# Single edits to a minibinder against mouse eosinophil cationic protein 2

The target is eosinophil cationic protein 2 from Mus musculus.

Target sequence: LGQTPSQWFAIQHINNNANLQCNVEMQRINRFRRTCKGLNTFLHTSFANAVGVCGNPSGLCSDNISRNCHNSSSRVRITVCNITSRRRTPYTQCRYQPRRSLEYYTVACNPRTPQDSPMYPVVPVHLDGTF

Starting binder sequence: MSEIRIQAHAIGRVLKDDKAKREELAEYVNEVRRTGTAAARRALGRAIRRIMTGAQLRRYEREAREARENPDDLDQ

Co-folded model of the target and the binder:
């Protein structure tokens, strides 16, 4: 029943709903975590588009160590959900303030695991940032 | 949060101002990411202990613990 890293990336960061509401969309993330995540970025794009970004030139990730990061070729709409409720709030009651913008994004990409679809040999596993 | 992400974060913070050590450990980190093998993970663990001073290793362990406890610091 465990999520692969790429499935977890998609749950957290892929959401192309134009009317994205942080308080609603964060519920699935927080249910998996059993805690309120403090900050989360939703990319208004498809998983397939994010996979395509893994084919772009690789570069250094924000940790200054990992080299499996790739920048998107174009900007996408994003929604950043920033928590406004207290840290110990039950995970079903987390409240968020949204911030929306148009940004390039950076994903870290790894070879798929055996539990991932064979369609995509290399998949995004982490959102490293936006710019 | 995967262990290699935690380790890379902690190495980067501890060795921010020591480019030579940071670059040497980065090769071990990237081998773990490329292969995913237990042997690569053990080699990284040994390299960390070999390359870091005692003070750096204590900071590394603290940074890694804090990242596990505060995953929002590593995730966008």
């Amino acid at each position: 029943l465990g999520q692969t890293p790429s499935q977890w990336f998609a749950i957290q960061h892929i959401n192309n709903n134009a009317n994205l509401q942080c308080n609603v969309e964060m519920q699935r993330i927080n249910r998996f975590r059993r805690t309120c995540k403090g900050l989360n970025t939703f990319l208004h794009t498809s998983f397939a588009n994010a996979v395509g970004v893994c084919g772009n030139p690789s570069g250094l990730c924000s940790d200054n160590i990992s080299r499996n990061c790739h920048n998107s070729s174009s900007r996408v709409r994003i929604t950043v959900c920033n928590i406004t409720s207290r840290r110990r709030t039950p995970y079903t009651q987390c409240r968020y303030q949204p911030r929306r913008s148009l940004e390039y994004y950076t994903v870290a990409c790894n070879p798929r695991t055996p539990q991932d679809s064979p369609m995509y040999p290399v998949v995004p596993v982490h959102l490293d940032g936006t710019f | 949060m995967s262990e290699i992400r935690i380790q890379a974060h902690a190495i980067g913070r501890v060795l921010k101002d020591d480019k030579a050590k940071r670059e040497e450990l980065a090769e071990y980190v990237n081998e773990v990411r490329r292969t995913g093998t237990a042997a690569a993970r053990r080699a990284l663990g040994r390299a960390i202990r070999r390359i870091m001073t005692g003070a750096q290793l204590r900071r590394y362990e603290r940074e890694a613990r804090e990242a596990r406890e505060n995953p929002d610091d590593l995730d966008q």

All structures and binding effects here are model predictions, so experiments might show something different.

## A8K

A8K on the binder sends predicted binding far below that of the parent, here the starting design. In the parent, A8 in helix 1 rests against I65 in a target loop, whereas the mutant cannot be placed reliably on the target. A long, charged lysine probably fits poorly where a methyl group meets a hydrophobic side chain. A8 stays.

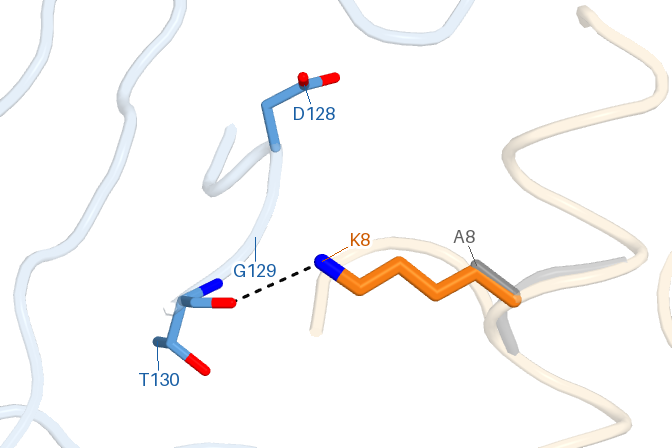
A8K with the parent binder laid onto the new pose, showing the old side chain in gray, the new one in orange and target D128, G129 and T130 in blue. Throughout, dashed lines are the polar contacts of just the one model drawn; the description keeps to bonds found in a majority of the models.

## L74Q

When L74Q is introduced into the parent, predicted binding declines slightly. L74, in the binder's C-terminal loop, only grazes target H126, and the glutamine only grazes target L39. Other contacts shift: binder D73 gains a hydrogen bond to the target G38 backbone, while binder D75 loses its salt bridge with target K37. The small cost may come from this rearrangement, and the edit is dropped.

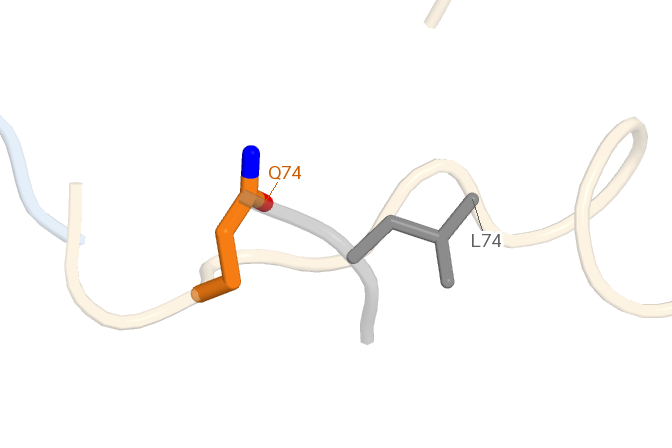
L74Q with the parent binder laid onto the new pose and no target residue near enough to draw.

## R22H

R22H appears to hurt modelled binding severely. The parent's arginine, in helix 2, lies against target I65, and with histidine no dependable bound arrangement emerges. The flexible hydrocarbon stem of arginine may cover I65 in a way that a short, rigid ring cannot. The parent keeps R22.

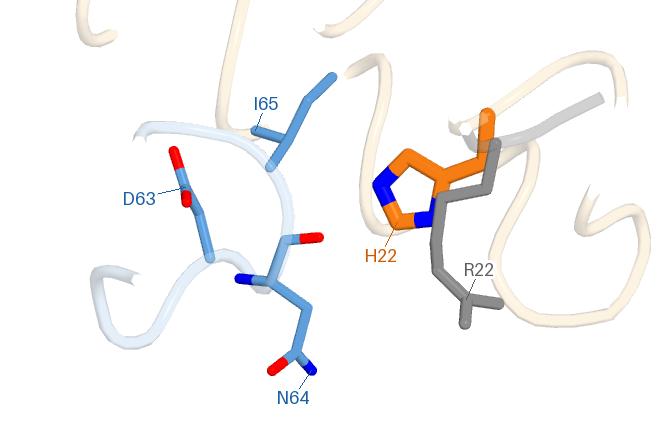
R22H beside target D63, N64 and I65.

## G12A

The G12A mutant's predicted affinity is about the same as the parent's. G12 in binder helix 1 makes only marginal contact with target D63 and I65. The added methyl group settles against I65, but binder I11 loses its own contact with that residue. One hydrophobic contact may simply replace another, and the edit is not kept.

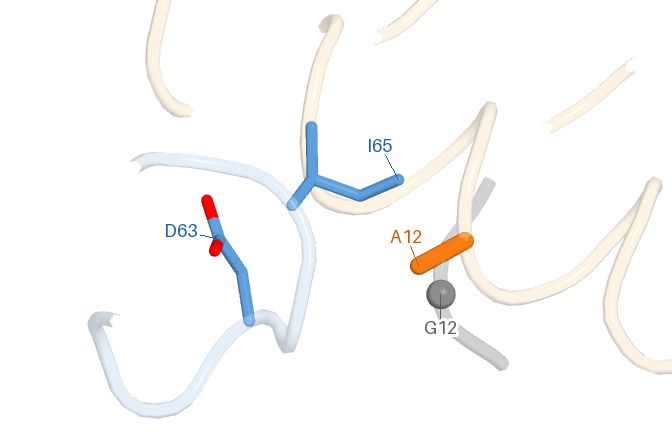
G12A with target D63 and I65.

## D75Q

D75Q on the binder leaves computed binding essentially flat. D75, in the C-terminal loop, forms a hydrogen bond with target H13 and a salt bridge with target K37. Glutamine gives up both but still leans on K37, suggesting that the negative charge is dispensable when the side chain remains polar. The parent is unchanged.

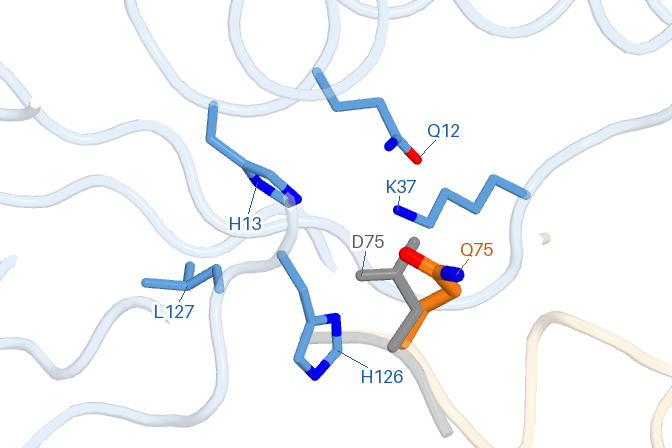
D75Q among target Q12, H13, K37, H126 and L127.

## R22I

With R22I introduced, predicted binding declines. Binder R22 contacts target I65 in the parent, but the mutant's position on the target is uncertain. Hydrophobic character alone seems insufficient here: like histidine, the branched isoleucine lacks the reach and charge of arginine, either of which could matter. The edit is discarded.

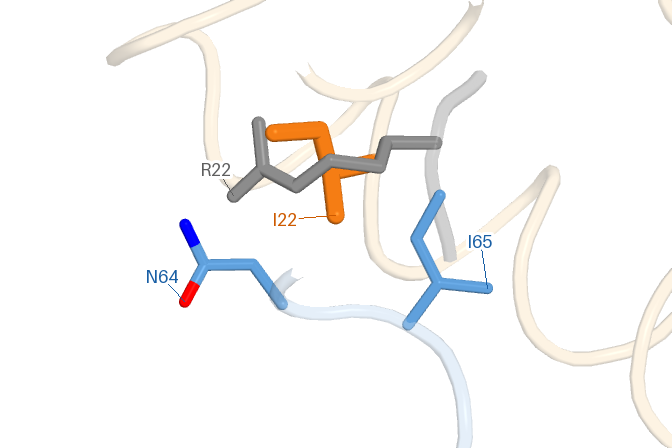
R22I next to target N64 and I65.

## D75Y

D75Y seems to weaken binding in the prediction. The parent's aspartate engages target H13 and K37, while the mutant yields no trustworthy complex from which to read contacts. A bulky aromatic ring is plausibly hard to accommodate at this polar site. D75 is retained.

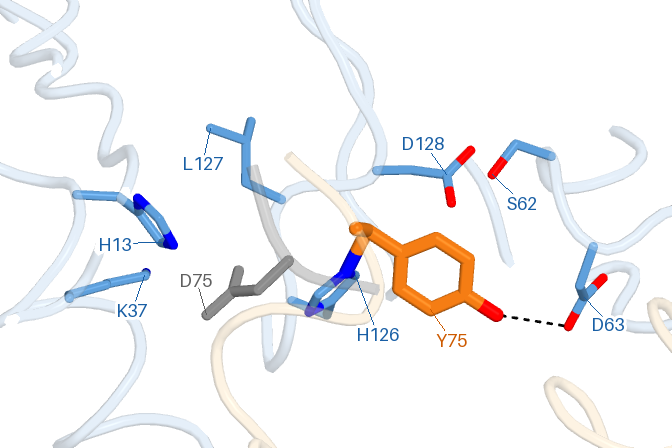
D75Y with nearby target residues including H13, K37, D63 and H126.

## G12F

The G12F mutant roughly maintains the parent's computed affinity. Where glycine hardly reaches the target, phenylalanine lies against target N64 and I65. As with alanine, binder I11 loses contact with target I65, which may offset the gain. Position 12 appears to have room for a large side chain without profiting from it, and glycine stays.

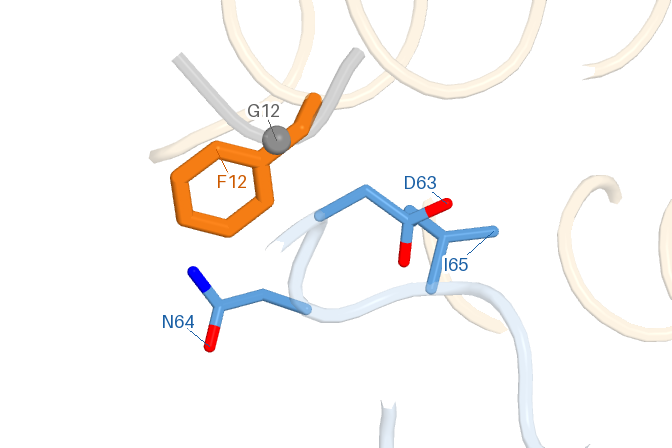
G12F alongside target D63, N64 and I65.

## Q76R

Q76R on the binder raises predicted binding above the parent's. The backbone of this last residue hydrogen-bonds to target T41 both before and after the edit, while its packing moves from target L127 and G129 to L39, on a strand. Binder D75 also trades its salt bridge with target K37 for a hydrogen bond from its own backbone to that residue. The gain may reflect better seating of the whole tail. This mutant becomes the parent.

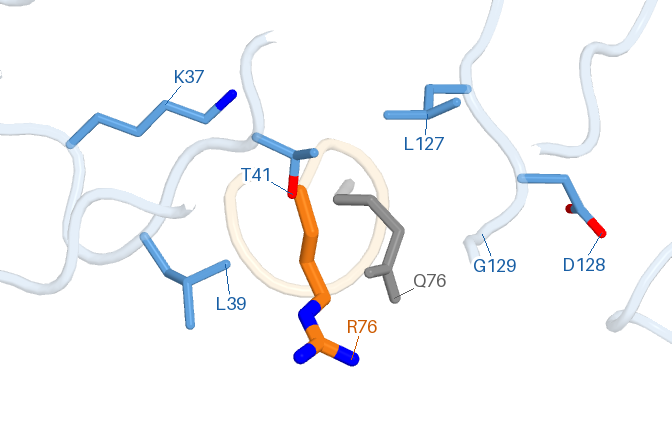
Q76R with target K37, L39, T41 and L127 to G129.

## R33N

When R33N is introduced into the new parent, predicted binding improves greatly. Binder R33, in helix 2, hydrogen-bonds to target S66 and lies against both S66 and N68. Asparagine retains only the N68 contact, so the contacts do not explain the gain. One possibility is that a compact, neutral polar group suits a loop bearing target R67 better than another positive charge does. R33N is carried forward with Q76R.

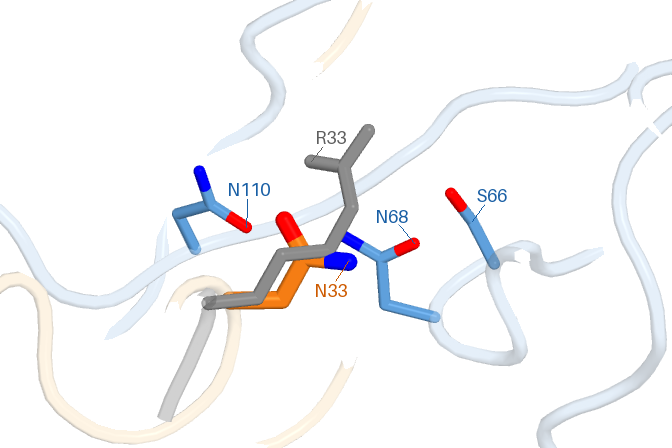
Binder edit R33N near target S66, N68 and N110.

## D72E

The D72E mutant's expected affinity is little changed. In the binder's C-terminal loop, either acid forms a salt bridge with the target's R33 and a hydrogen bond to the target G38 backbone. The longer glutamate also touches target K37, without evident benefit. The shared carboxylate presumably does the same job at either length, and D72 remains.

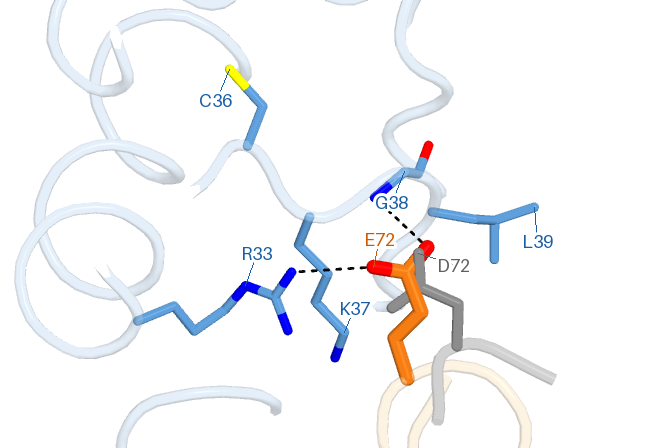
D72E with target R33 and C36 to L39.

## N33F

N33F on the binder lowers predicted binding. Phenylalanine keeps the asparagine's contact with target N68 and adds one with target S66. Both are polar residues, so covering them with a ring that offers no conventional hydrogen bond may cost more than the extra packing returns. The parent keeps N33.

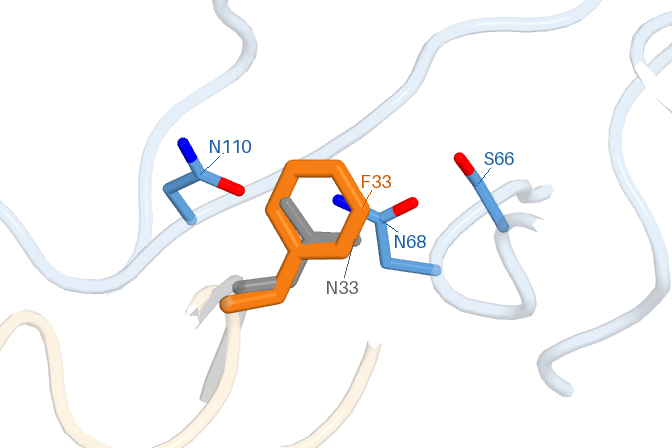
N33F beside target S66, N68 and N110.

## A8K revisited

When A8K is introduced into the current parent, modelled binding falls steeply. Binder A8 now sits against target D63 as well as I65, and lysine again leaves the complex without a reliable arrangement. The nearby aspartate might seem a natural partner for lysine, but the need for a small side chain probably outweighs any attraction. The edit is rejected.

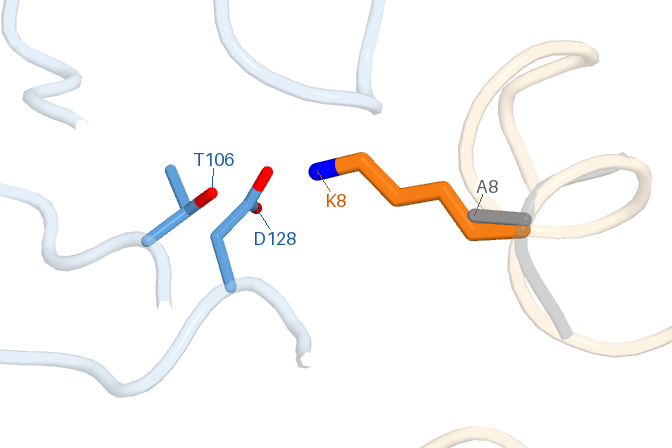
A8K with the parent binder laid onto the new pose, showing target T106 and D128.

## D75L

D75L looks harmful to predicted binding. In this parent, binder D75 hydrogen-bonds to target Q12 and, through its backbone, to target K37. Leucine merely rests on K37, and binder R5 also loses a hydrogen bond to target H126. Since glutamine is tolerated in the starting design, the loss of polarity is a likelier cause than the loss of charge. D75 stays.

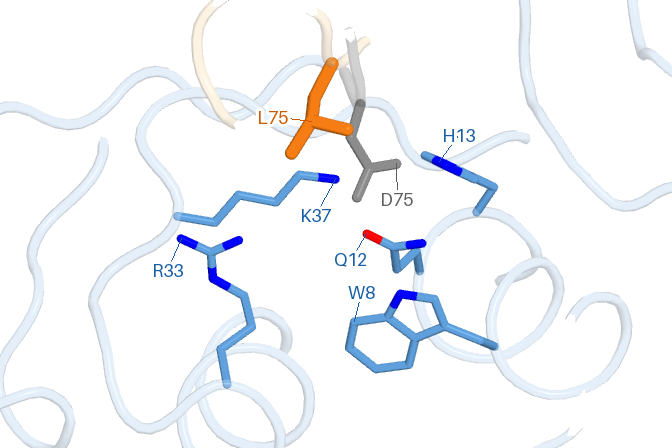
D75L among target W8, Q12, H13, R33 and K37.

## R34E

The R34E mutant's predicted affinity stays near the parent's. Either side chain at this helix 2 position only brushes target P111, which probably explains why a charge reversal matters so little. Binder D72 loses its hydrogen bond to the target G38 backbone at no clear cost. The edit is not adopted.

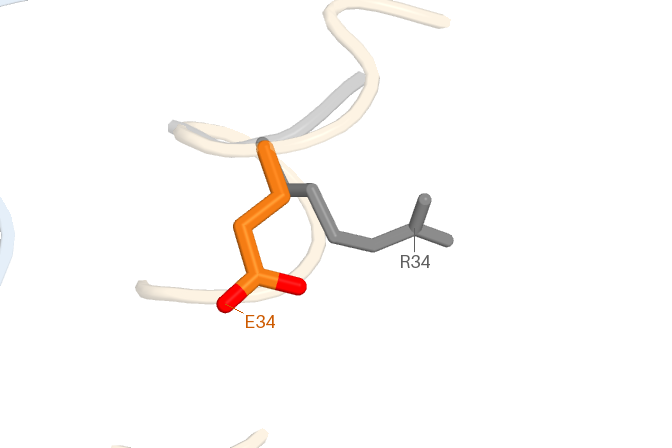
R34E, with no target residue close enough to be shown.

## R76Y

R76Y on the binder brings computed binding down slightly. Tyrosine preserves the backbone hydrogen bonds to target T41 but leaves target L39 for the stretch from L127 to T130. Hydrogen bonds from binder R5 to target H126 and from binder D75 to target Q12 disappear, while R5 gains a salt bridge with target D63. The losses may narrowly outweigh the gains, and R76 is kept.

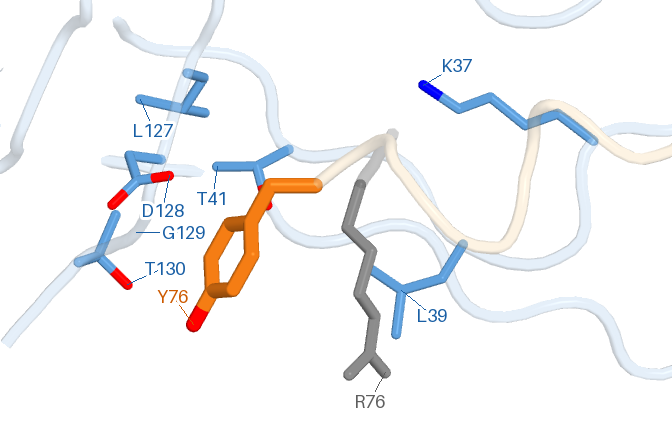
R76Y with target K37, L39, T41 and L127 to T130.

## R76V

With R76V introduced, predicted binding holds steady. Valine also leaves target L39, lying instead along L127 to G129, and it keeps the backbone-to-backbone hydrogen bond with target T41. Binder D75 loses its hydrogen bonds but gains a salt bridge with the target's R33, which may compensate. Neither a positive charge at position 76 nor contact with L39 seems essential. The parent is unchanged.

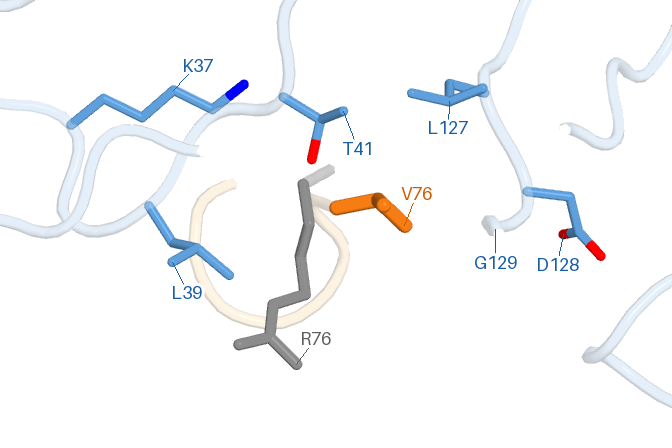
R76V near target K37, L39, T41 and L127 to G129.

## D75Y revisited

D75Y in the current parent appears to hurt modelled binding. The aspartate's hydrogen bonds to target Q12 and K37 vanish, and tyrosine finds no lasting partner. Binder I11 and A26 also lose contact with target I65, and new salt bridges from binder R5 to target D63 and D128 do not appear to make up the difference. A poor fit in the tail may therefore disturb the helices too. The edit is dropped.

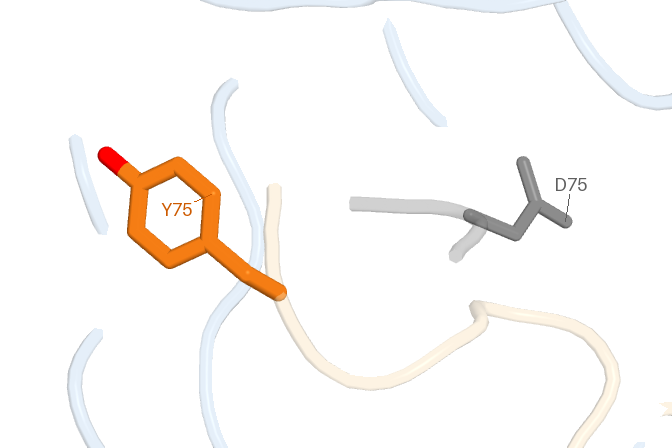
D75Y with the parent binder laid onto the new pose and no target residue within drawing range.

## N33H

The N33H mutant's predicted affinity increases slightly. Histidine keeps the asparagine's contact with target N68, and it both touches and hydrogen-bonds to target S66. Phenylalanine reaches the same residues without the hydrogen bond, while arginine makes the bond but is long and charged. Histidine may do better because it is compact, polar and mostly neutral. The edit is kept.

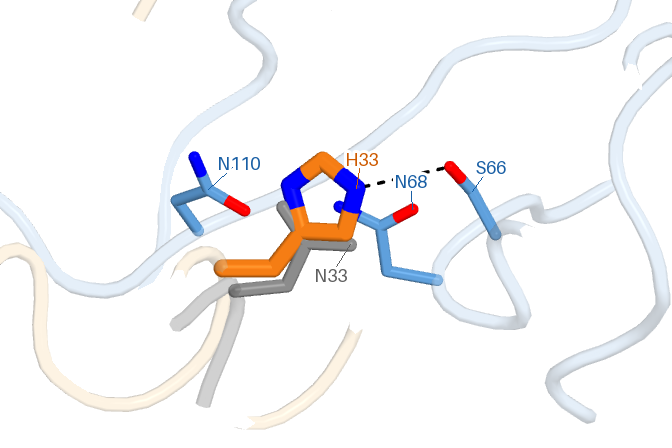
N33H with target S66, N68 and N110.

## The final design

The best design overall is the N33H mutant, which differs from the starting binder by R33H and Q76R. It is predicted to bind far better than the start, and its interface is modelled with confidence.

Final binder sequence: MSEIRIQAHAIGRVLKDDKAKREELAEYVNEVHRTGTAAARRALGRAIRRIMTGAQLRRYEREAREARENPDDLDR

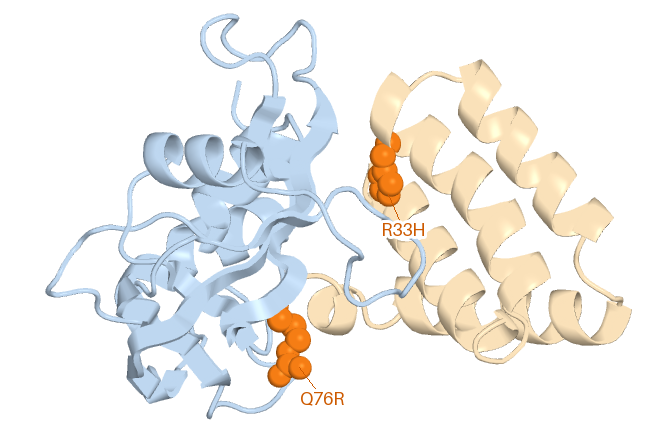
The whole final complex, with the target in pale blue, the binder in pale orange and the changed side chains, H33 and R76, as orange spheres.

## What the target wants from a binder

The predictions favor helices that enclose target I65, here through binder A8, I11, R22, A26 and V29. They prefer a small alanine to lysine at position 8, and the long arginine to histidine or isoleucine at position 22. Extra bulk at position 12 and a charge reversal at position 34 bring no clear gain.

Along the rest of that target loop, the favored partners are polar. Binder N30 hydrogen-bonds to the backbone of target I65 and R67, and binder E27 forms a salt bridge with R67, although neither binder position is tested by an edit. Binder position 33, facing target S66 and N68, does best with histidine or asparagine, so arginine and phenylalanine are best avoided there.

The predictions also favor a C-terminal tail held along target K37 to T41. Either acid at binder position 72 pairs with the target's R33. Position 75 calls for a polar side chain such as aspartate or glutamine, and disfavors leucine and tyrosine. Position 76 pairs its backbone with target T41 in every variant tried there, with arginine and valine giving the best predicted binding, tyrosine slightly less, and glutamine falling short of arginine.